Scientist: The target is a putative bacterial transcriptional regulator: MIDLVFGRWTTPVLWVLNHHGKLRFTEVQKLLPDCTPKVLTQRLRQLEADGLVTRTYYAEMPPRVEYESTELARTLIPVFNALADWSDQHLAEVLAARAAYQGD

The starting nanobody, numbered sequentially along its chain, is: EVQLLESGGGLVQPGGSLRLSCAASGFLFEYDVMSWVRQAPGKGPEWVSGIKEINGRTYYADSVKGRFTISRDNSKNTLYLQMNSLRAEDTAVYYCAREFVILLLVSGEYRGQGTLVTVSS

Structure prediction before any mutation:
Amino acid sequence: MIDLVFGRWTTPVLWVLNHHGKLRFTEVQKLLPDCTPKVLTQRLRQLEADGLVTRTYYAEMPPRVEYESTELARTLIPVFNALADWSDQHLAEVLAARAAYQGD
Amino acid sequence: EVQLLESGGGLVQPGGSLRLSCAASGFLFEYDVMSWVRQAPGKGPEWVSGIKEINGRTYYADSVKGRFTISRDNSKNTLYLQMNSLRAEDTAVYYCAREFVILLLVSGEYRGQGTLVTVSS
């Protein structure tokens, strides 16, 4: 469970799709520029395989592929919101502690 | 490659103002937290200010609240710190920092080389 949801880049990808709706690969990449294309591909494939992301192919010229979170993935929204709320309330305290630690 | 380069430091009299800039490359996406950290001579580092990119929410240490303003220009990949009403105790090397990636879930910690601010008569 923890690796399914909280593995590196898994939650960021789901959060971006929940927040922005349907996105192309390059649009997700722009929102997560530190995530390499190889890792992003792996995470999207893993999420699709686990039923958390839907990939939709549009036979257009040029072809278009879009990703979006599934209804199952939306059940994680309360968890993501709790993390965001905690971050909004406590970010200053965390940053202050981090700065002090690095001074040692 | 992540790179942060601070500039805008210098000598200023008490009550004066300075604007620091941090040119960023290799990252600066919507979910990073950017901050300013300072280190006075003979003291440990002190967090000064932070900004969340998604909602633009800004955060300040009590020692600078009301005097300093953090901002960023995403079109220029540049972080700013406007420092007003400077005091002698604000003398420090100021570092731009990239602190978190998304909601505290992926930690990417990187600082630039710093820019010296000296507040003296």
């Amino acid at each position: 469970m923890i690796d399914l949801v909280f593995g590196r880049w898994t939650t960021p990808v789901l959060w971006v799709l929940n927040h922005h709706g349907k996105l192309r690969f390059t649009e997700v990449q722009k929102l997560l520029p530190d995530c390499t294309p190889k890792v992003l591909t792996q995470r999207l494939r893993q999420l699709e395989a686990d039923g958390l992301v839907t990939r939709t192919y549009y036979a257009e010229m040029p072809p278009r592929v879009e990703y979006e979170s599934t209804e199952l993935a939306r059940t994680l929204i309360p968890v993501f919101n709790a993390l965001a709320d905690w971050s909004d309330q406590h970010l200053a305290e965390v940053l202050a502690a981090r700065a002090a630690y690095q001074g040692d | 490659e992540v790179q942060l380069l601070e500039s805008g430091g210098g000598l200023v009299q008490p009550g004066g103002s300075l604007r620091l800039s941090c040119a960023a490359s290799g990252f600066l996406f919507e979910y990073d937290v950017m901050s300013w950290v300072r280190q006075a001579p003979g003291k440990g580092p002190e967090w000064v200010s932070g900004i969340k990119e998604i909602n633009g929410r800004t955060y300040y240490a009590d020692s600078v609240k009301g005097r300093f303003t953090i901002s960023r220009d995403n079109s220029k990949n540049t972080l700013y710190l406007q420092m007003n009403s400077l005091r002698a105790e604000d003398t420090a090397v100021y570092y731009c920092a990239r602190e978190f990636v998304i909601l505290l879930l992926v930690s990417g910690e990187y600082r630039g080389q710093g820019t010296l601010v000296t507040v003296s008569s």

Colleague: Every structure and binding effect we discuss is computed, not measured.

Scientist: What would you expect F29Y/F100D, in the binder's CDR1 and CDR3 loops, to do to binding?

Colleague: Probably nothing. Neither the start nor this variant has a reliable pose, so contacts cannot be assigned. The start remains our template, the best design so far.

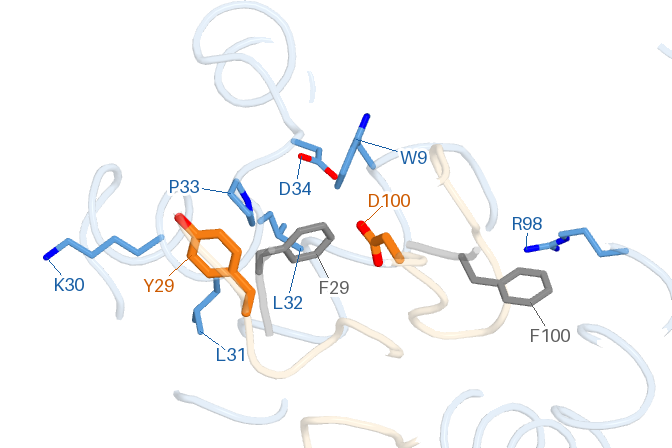
F29Y/F100D, with old side chains gray, new ones orange, and target residues including W9 and P33 blue. Each close-up shows one of several predicted models, with close polar atoms joined by dashes; some don't hold up in repeat predictions, and the text doesn't count them.

Scientist: Would Y59A/L103F, in CDR2 and CDR3, be a stronger or weaker candidate?

Colleague: Weaker, the prediction suggests. Its placement is too uncertain to say why.

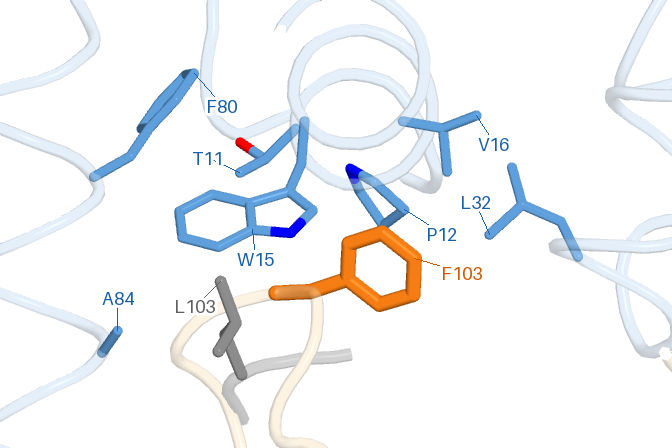
L103F with target T11, W15 and F80.

Scientist: Would F29L/Y59K bind better or worse than the template?

Colleague: Worse, as modelled. Two aromatic rings go, but there is no dependable pose to interpret.

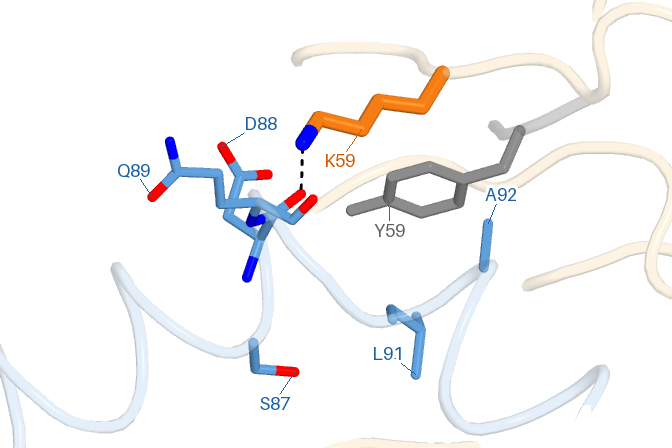
Y59K with target D88, L91 and A92.

Scientist: What should S107E, adding a charge to CDR3, do?

Colleague: Probably nothing to predicted binding, and the pose stays unresolved.

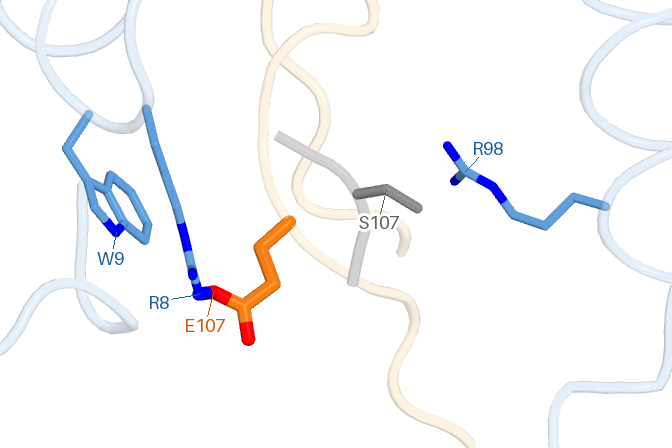
S107E with target R8, W9 and R98.

Scientist: Is E99Y, also in CDR3, a stronger or weaker candidate?

Colleague: Far stronger by prediction, and it becomes the template. A credible pose appears, with binder Y99 against target L95 and R98. An aromatic ring plausibly covers leucine and arginine's hydrocarbon stem better than glutamate, whose charge is costly to bury.

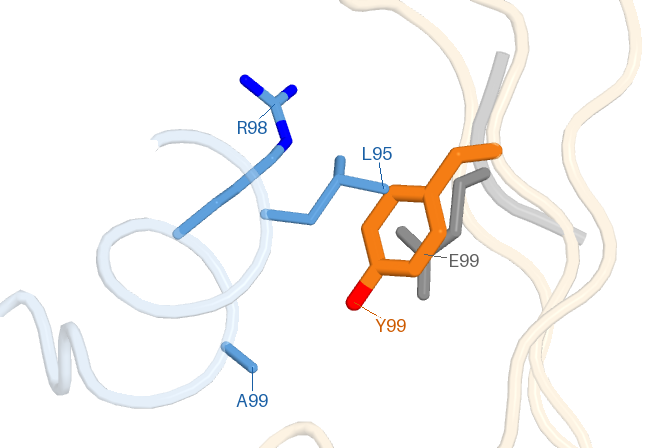
E99Y with target L95, R98 and A99, the old binder overlaid on the new pose.

Scientist: Binder Y31 hydrogen-bonds to target W15 and H20 and rests against W15 and V16. Would Y31M bind better or worse?

Colleague: Worse, as computed. Methionine only grazes W15, and binder L103 and S107 also lose packing. The site probably favors a ring with a hydrogen-bonding group.

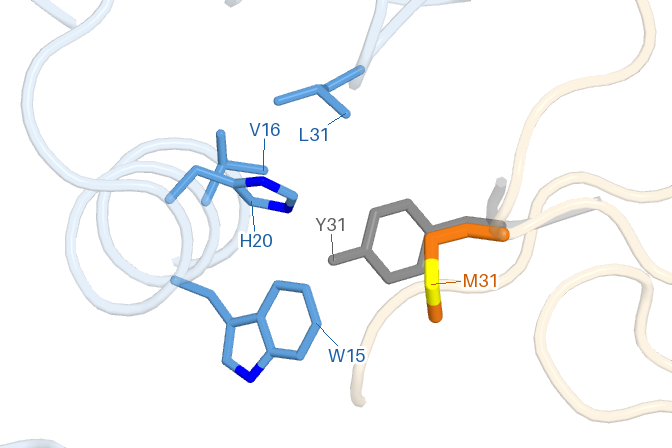
Y31M with target W15, V16 and H20.

Scientist: Binder R57 brushes target D88, while binder V106 holds target R98 through packing and a backbone hydrogen bond. What would R57L/V106E do?

Colleague: Greatly weaken predicted binding. L57 has no stable partner, and E106 lies instead by target R8, W9 and P12, forming a salt bridge with R8. Binder L103 loses its hydrogen bond to target S87. CDR3 may be displaced, though neither substitution is isolated.

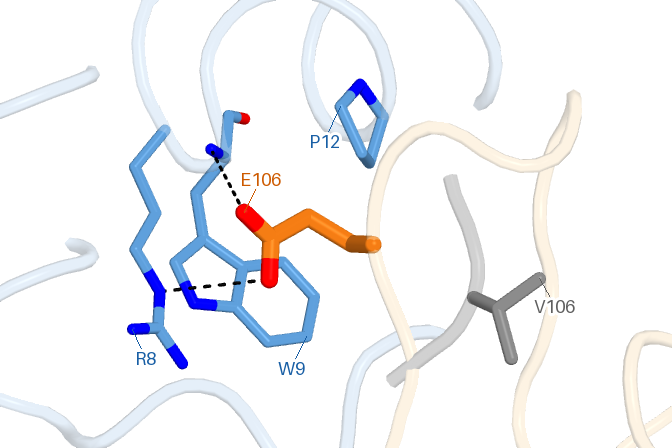
V106E with target R8, W9 and P12, the old binder overlaid on the new pose.

Scientist: Binder Y59 bonds to target D88's backbone and touches L91 and A92; binder I102 meets target P12 and W15. Is Y59V/I102V stronger or weaker?

Colleague: Much weaker, the prediction says. V59 keeps only A92, and V102 only W15. Both shorter side chains probably leave hydrophobic surface uncovered.

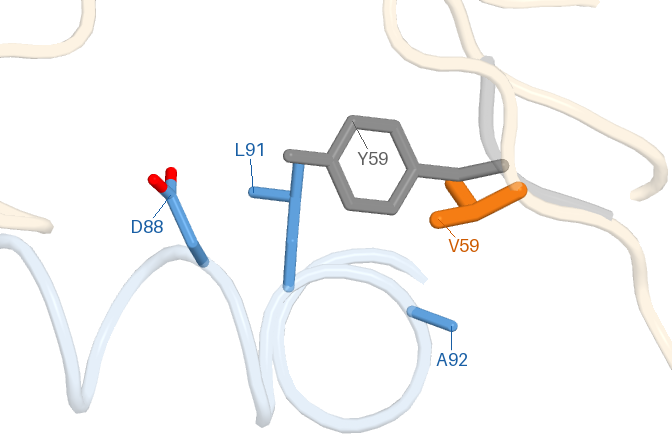
Y59V with target D88, L91 and A92.

Scientist: Would Y59V/V106Y, altering that tyrosine and the valine on target R98, bind better or worse?

Colleague: Far worse, as modelled. V59 retains its packing but lacks the hydrogen bond, and Y106 trades target R98 for R8. Y59V is common to two large setbacks, making it suspect, but its partners may contribute.

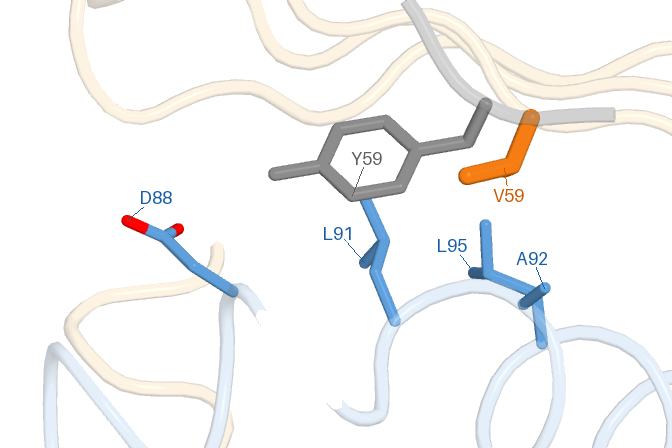
Y59V with target D88, L91, A92 and L95.

Scientist: Next to I102, binder L103 nestles among target T11, W15, L83 and A84. What do you expect from I102V/L103F?

Colleague: I expect weaker binding. F103 adds target F80, and V102 exchanges target W15 for L32, while binder Y31 also loses W15. A looser grip on that tryptophan may outweigh the additions.

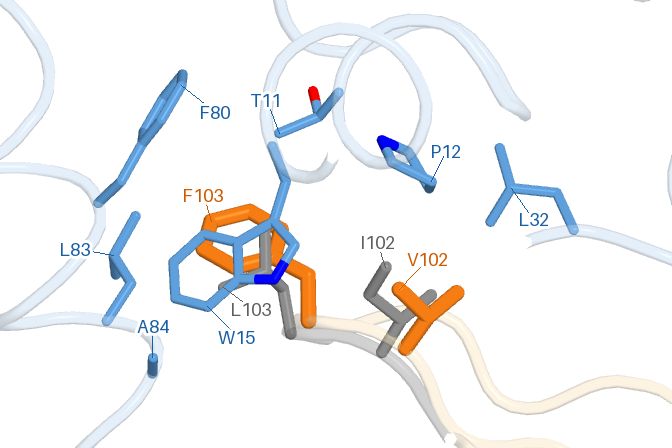
I102V/L103F with target P12, W15, L32 and F80.

Scientist: Binder K52, in CDR2, forms a salt bridge with target D88 and lies against L91. Is K52R stronger or weaker?

Colleague: Neither; it is predicted to be equivalent, so lysine stays. Arginine keeps both interactions and adds a hydrogen bond to target S87. A long, positive side chain seems to be what counts.

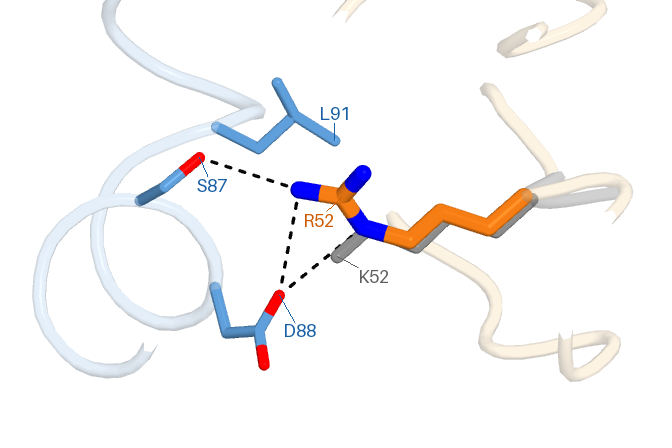
K52R with target S87, D88 and L91.

Scientist: Binder F29 touches target P33, and binder F100 covers target W9, L32, P33 and D34. Would F29S/F100L bind better or worse?

Colleague: Better, as computed, giving a new template. S29 keeps P33, adding packing and a hydrogen bond to target L31's backbone, while L100 retains the old partners. Smaller side chains may fit this target loop more closely, though the credit cannot be divided.

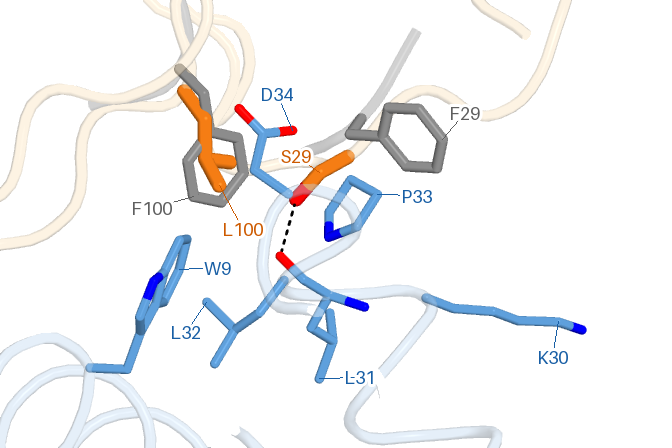
F29S/F100L with target W9, L31, P33 and D34.

Scientist: Neither binder M34, in CDR1, nor E109, in CDR3, consistently touches the target. What would M34L/E109G do?

Colleague: Strengthen predicted binding, and both substitutions carry forward. L34 still has no steady partner, and G109 skims target Q102. Binder Y110 gains a backbone hydrogen bond to Q102, and framework P45 reaches target G103, though some other contacts disappear. Glycine may let CDR3 settle differently, but leucine could matter internally.

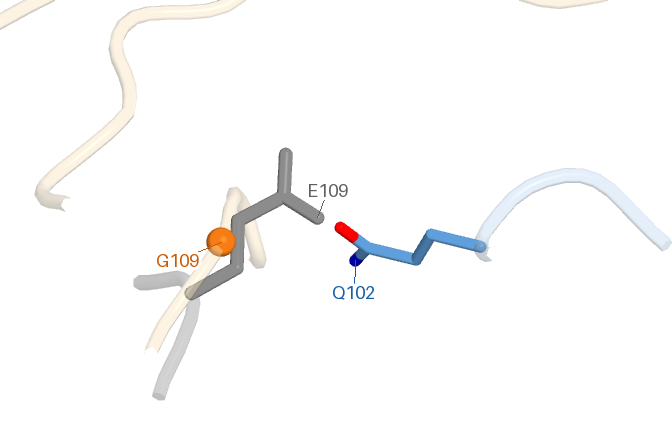
E109G with target Q102.

Scientist: K52N/Y110N changes the binder's partners for target D88 and Q102. Stronger or weaker?

Colleague: Weaker, it seems from the prediction. Neither asparagine holds a contact, probably for lack of reach or, at 52, charge. Binder R57 takes up a salt bridge with D88, apparently without making up the loss.

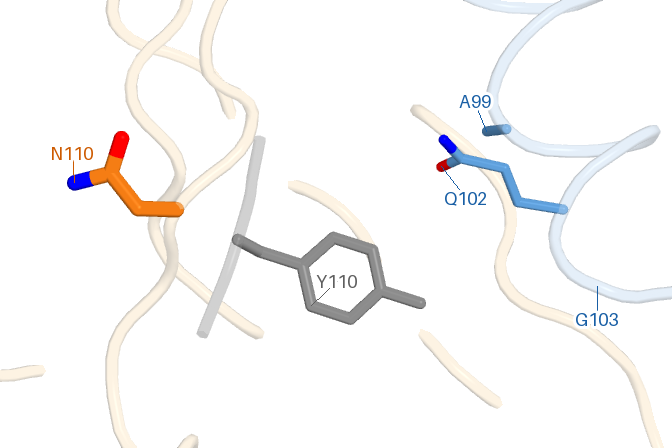
Y110N with target A99, Q102 and G103.

Scientist: Binder Y31 now touches target W15, V16 and L31 and bonds to H20; binder R57 only brushes target D88. Would Y31H/R57H bind better or worse?

Colleague: Far worse, as modelled. H31 loses only V16, H57 has no lasting contact, and binder L103 leaves target T11. These modest changes don't fully explain so large a drop.

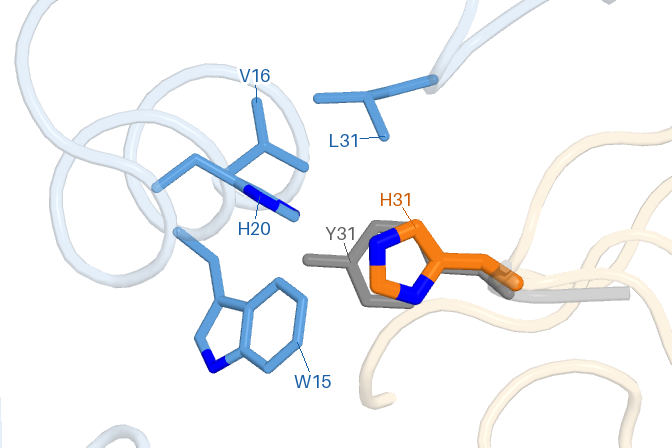
Y31H with target W15, V16, H20 and L31.

Scientist: What would K52H alone do, at the salt bridge with target D88?

Colleague: Probably weaken binding, by the prediction. Histidine engages neither D88 nor target L91, although binder R57 and Y59 pick up D88. Being shorter and mostly neutral, it likely cannot do what lysine and arginine do.

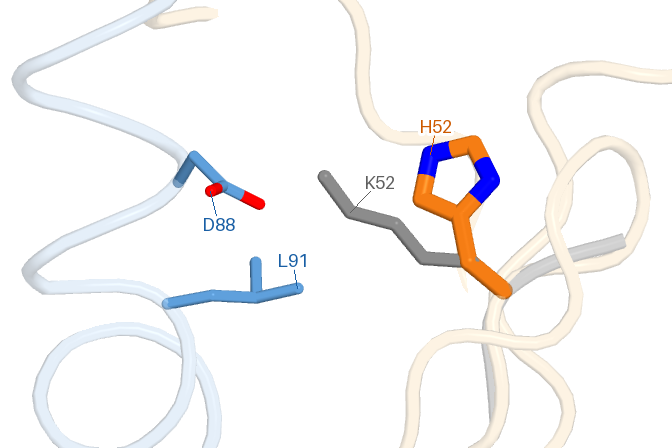
K52H with target D88 and L91.

Scientist: Is S29Y, replacing the serine bonded to target L31, a stronger or weaker candidate?

Colleague: Weaker, as computed. Tyrosine leans on target K30 and P33 without that bond, and binder L100 loses target L32. This suggests a small polar residue suits the position in this template.

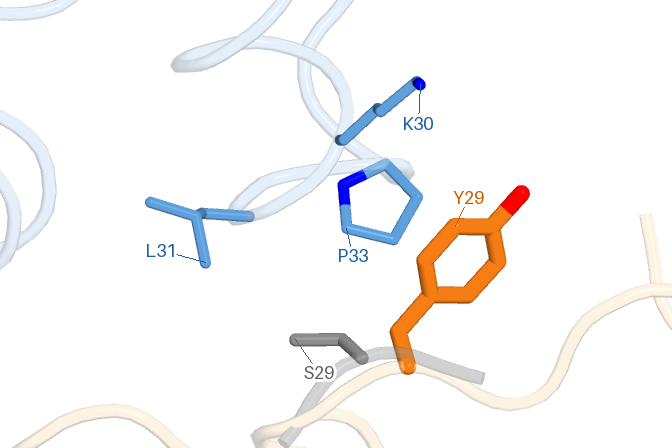
S29Y with target K30, L31 and P33.

Scientist: Binder G108, in CDR3, just reaches target D34. Would G108K bind better or worse?

Colleague: Worse, the prediction says. Lysine makes only glancing contact with target D34 and Q102, while binder Y110 lets go of Q102. The loop may need glycine's flexibility.

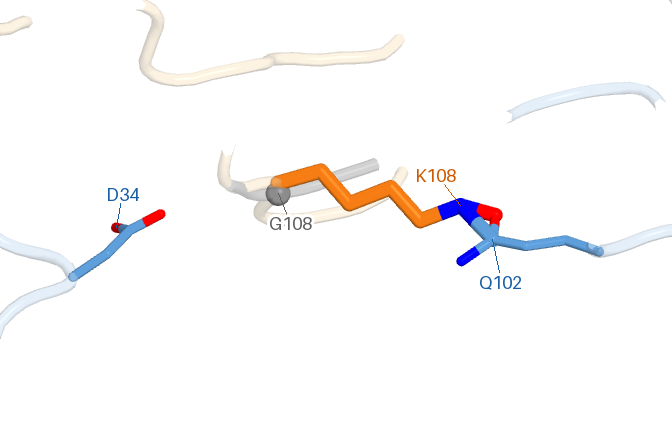
G108K with target D34 and Q102.

Scientist: Which design comes out best overall?

Colleague: F29S/M34L/E99Y/F100L/E109G, predicted to bind far better than the start, with a confidently modelled interface: EVQLLESGGGLVQPGGSLRLSCAASGFLSEYDVLSWVRQAPGKGPEWVSGIKEINGRTYYADSVKGRFTISRDNSKNTLYLQMNSLRAEDTAVYYCARYLVILLLVSGGYRGQGTLVTVSS

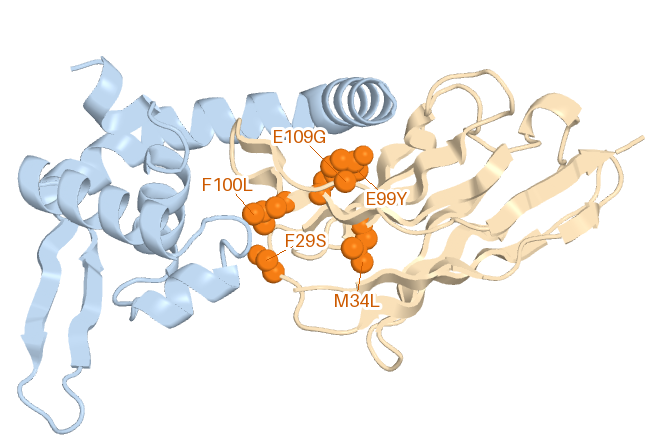
The whole complex, target pale blue and binder pale orange, with substituted side chains as orange spheres.

Scientist: What does this target want from a binder?

Colleague: The predictions favor a largely hydrophobic CDR3. Tyrosine at 99, against target L95 and R98, gives the clearest gain. Aliphatic side chains at binder positions 100 to 106 cover the target around W9, P12, W15, L83 and L91, with backbone hydrogen bonds to its S87 and R98.

Around that core, they favor tyrosine at 31 for target W15 and H20, serine at 29 for target L31's backbone, and lysine or arginine at 52 for target D88. Glycine suits 108 and perhaps 109. Keeping binder Y59, I102, L103 and V106 looks prudent, although that evidence comes from paired substitutions.

They disfavor glutamate at 99, short neutral residues at 52, methionine at 31, and tyrosine replacing serine at 29. An added salt bridge or extra packing does not appear to compensate for disturbing the established contacts.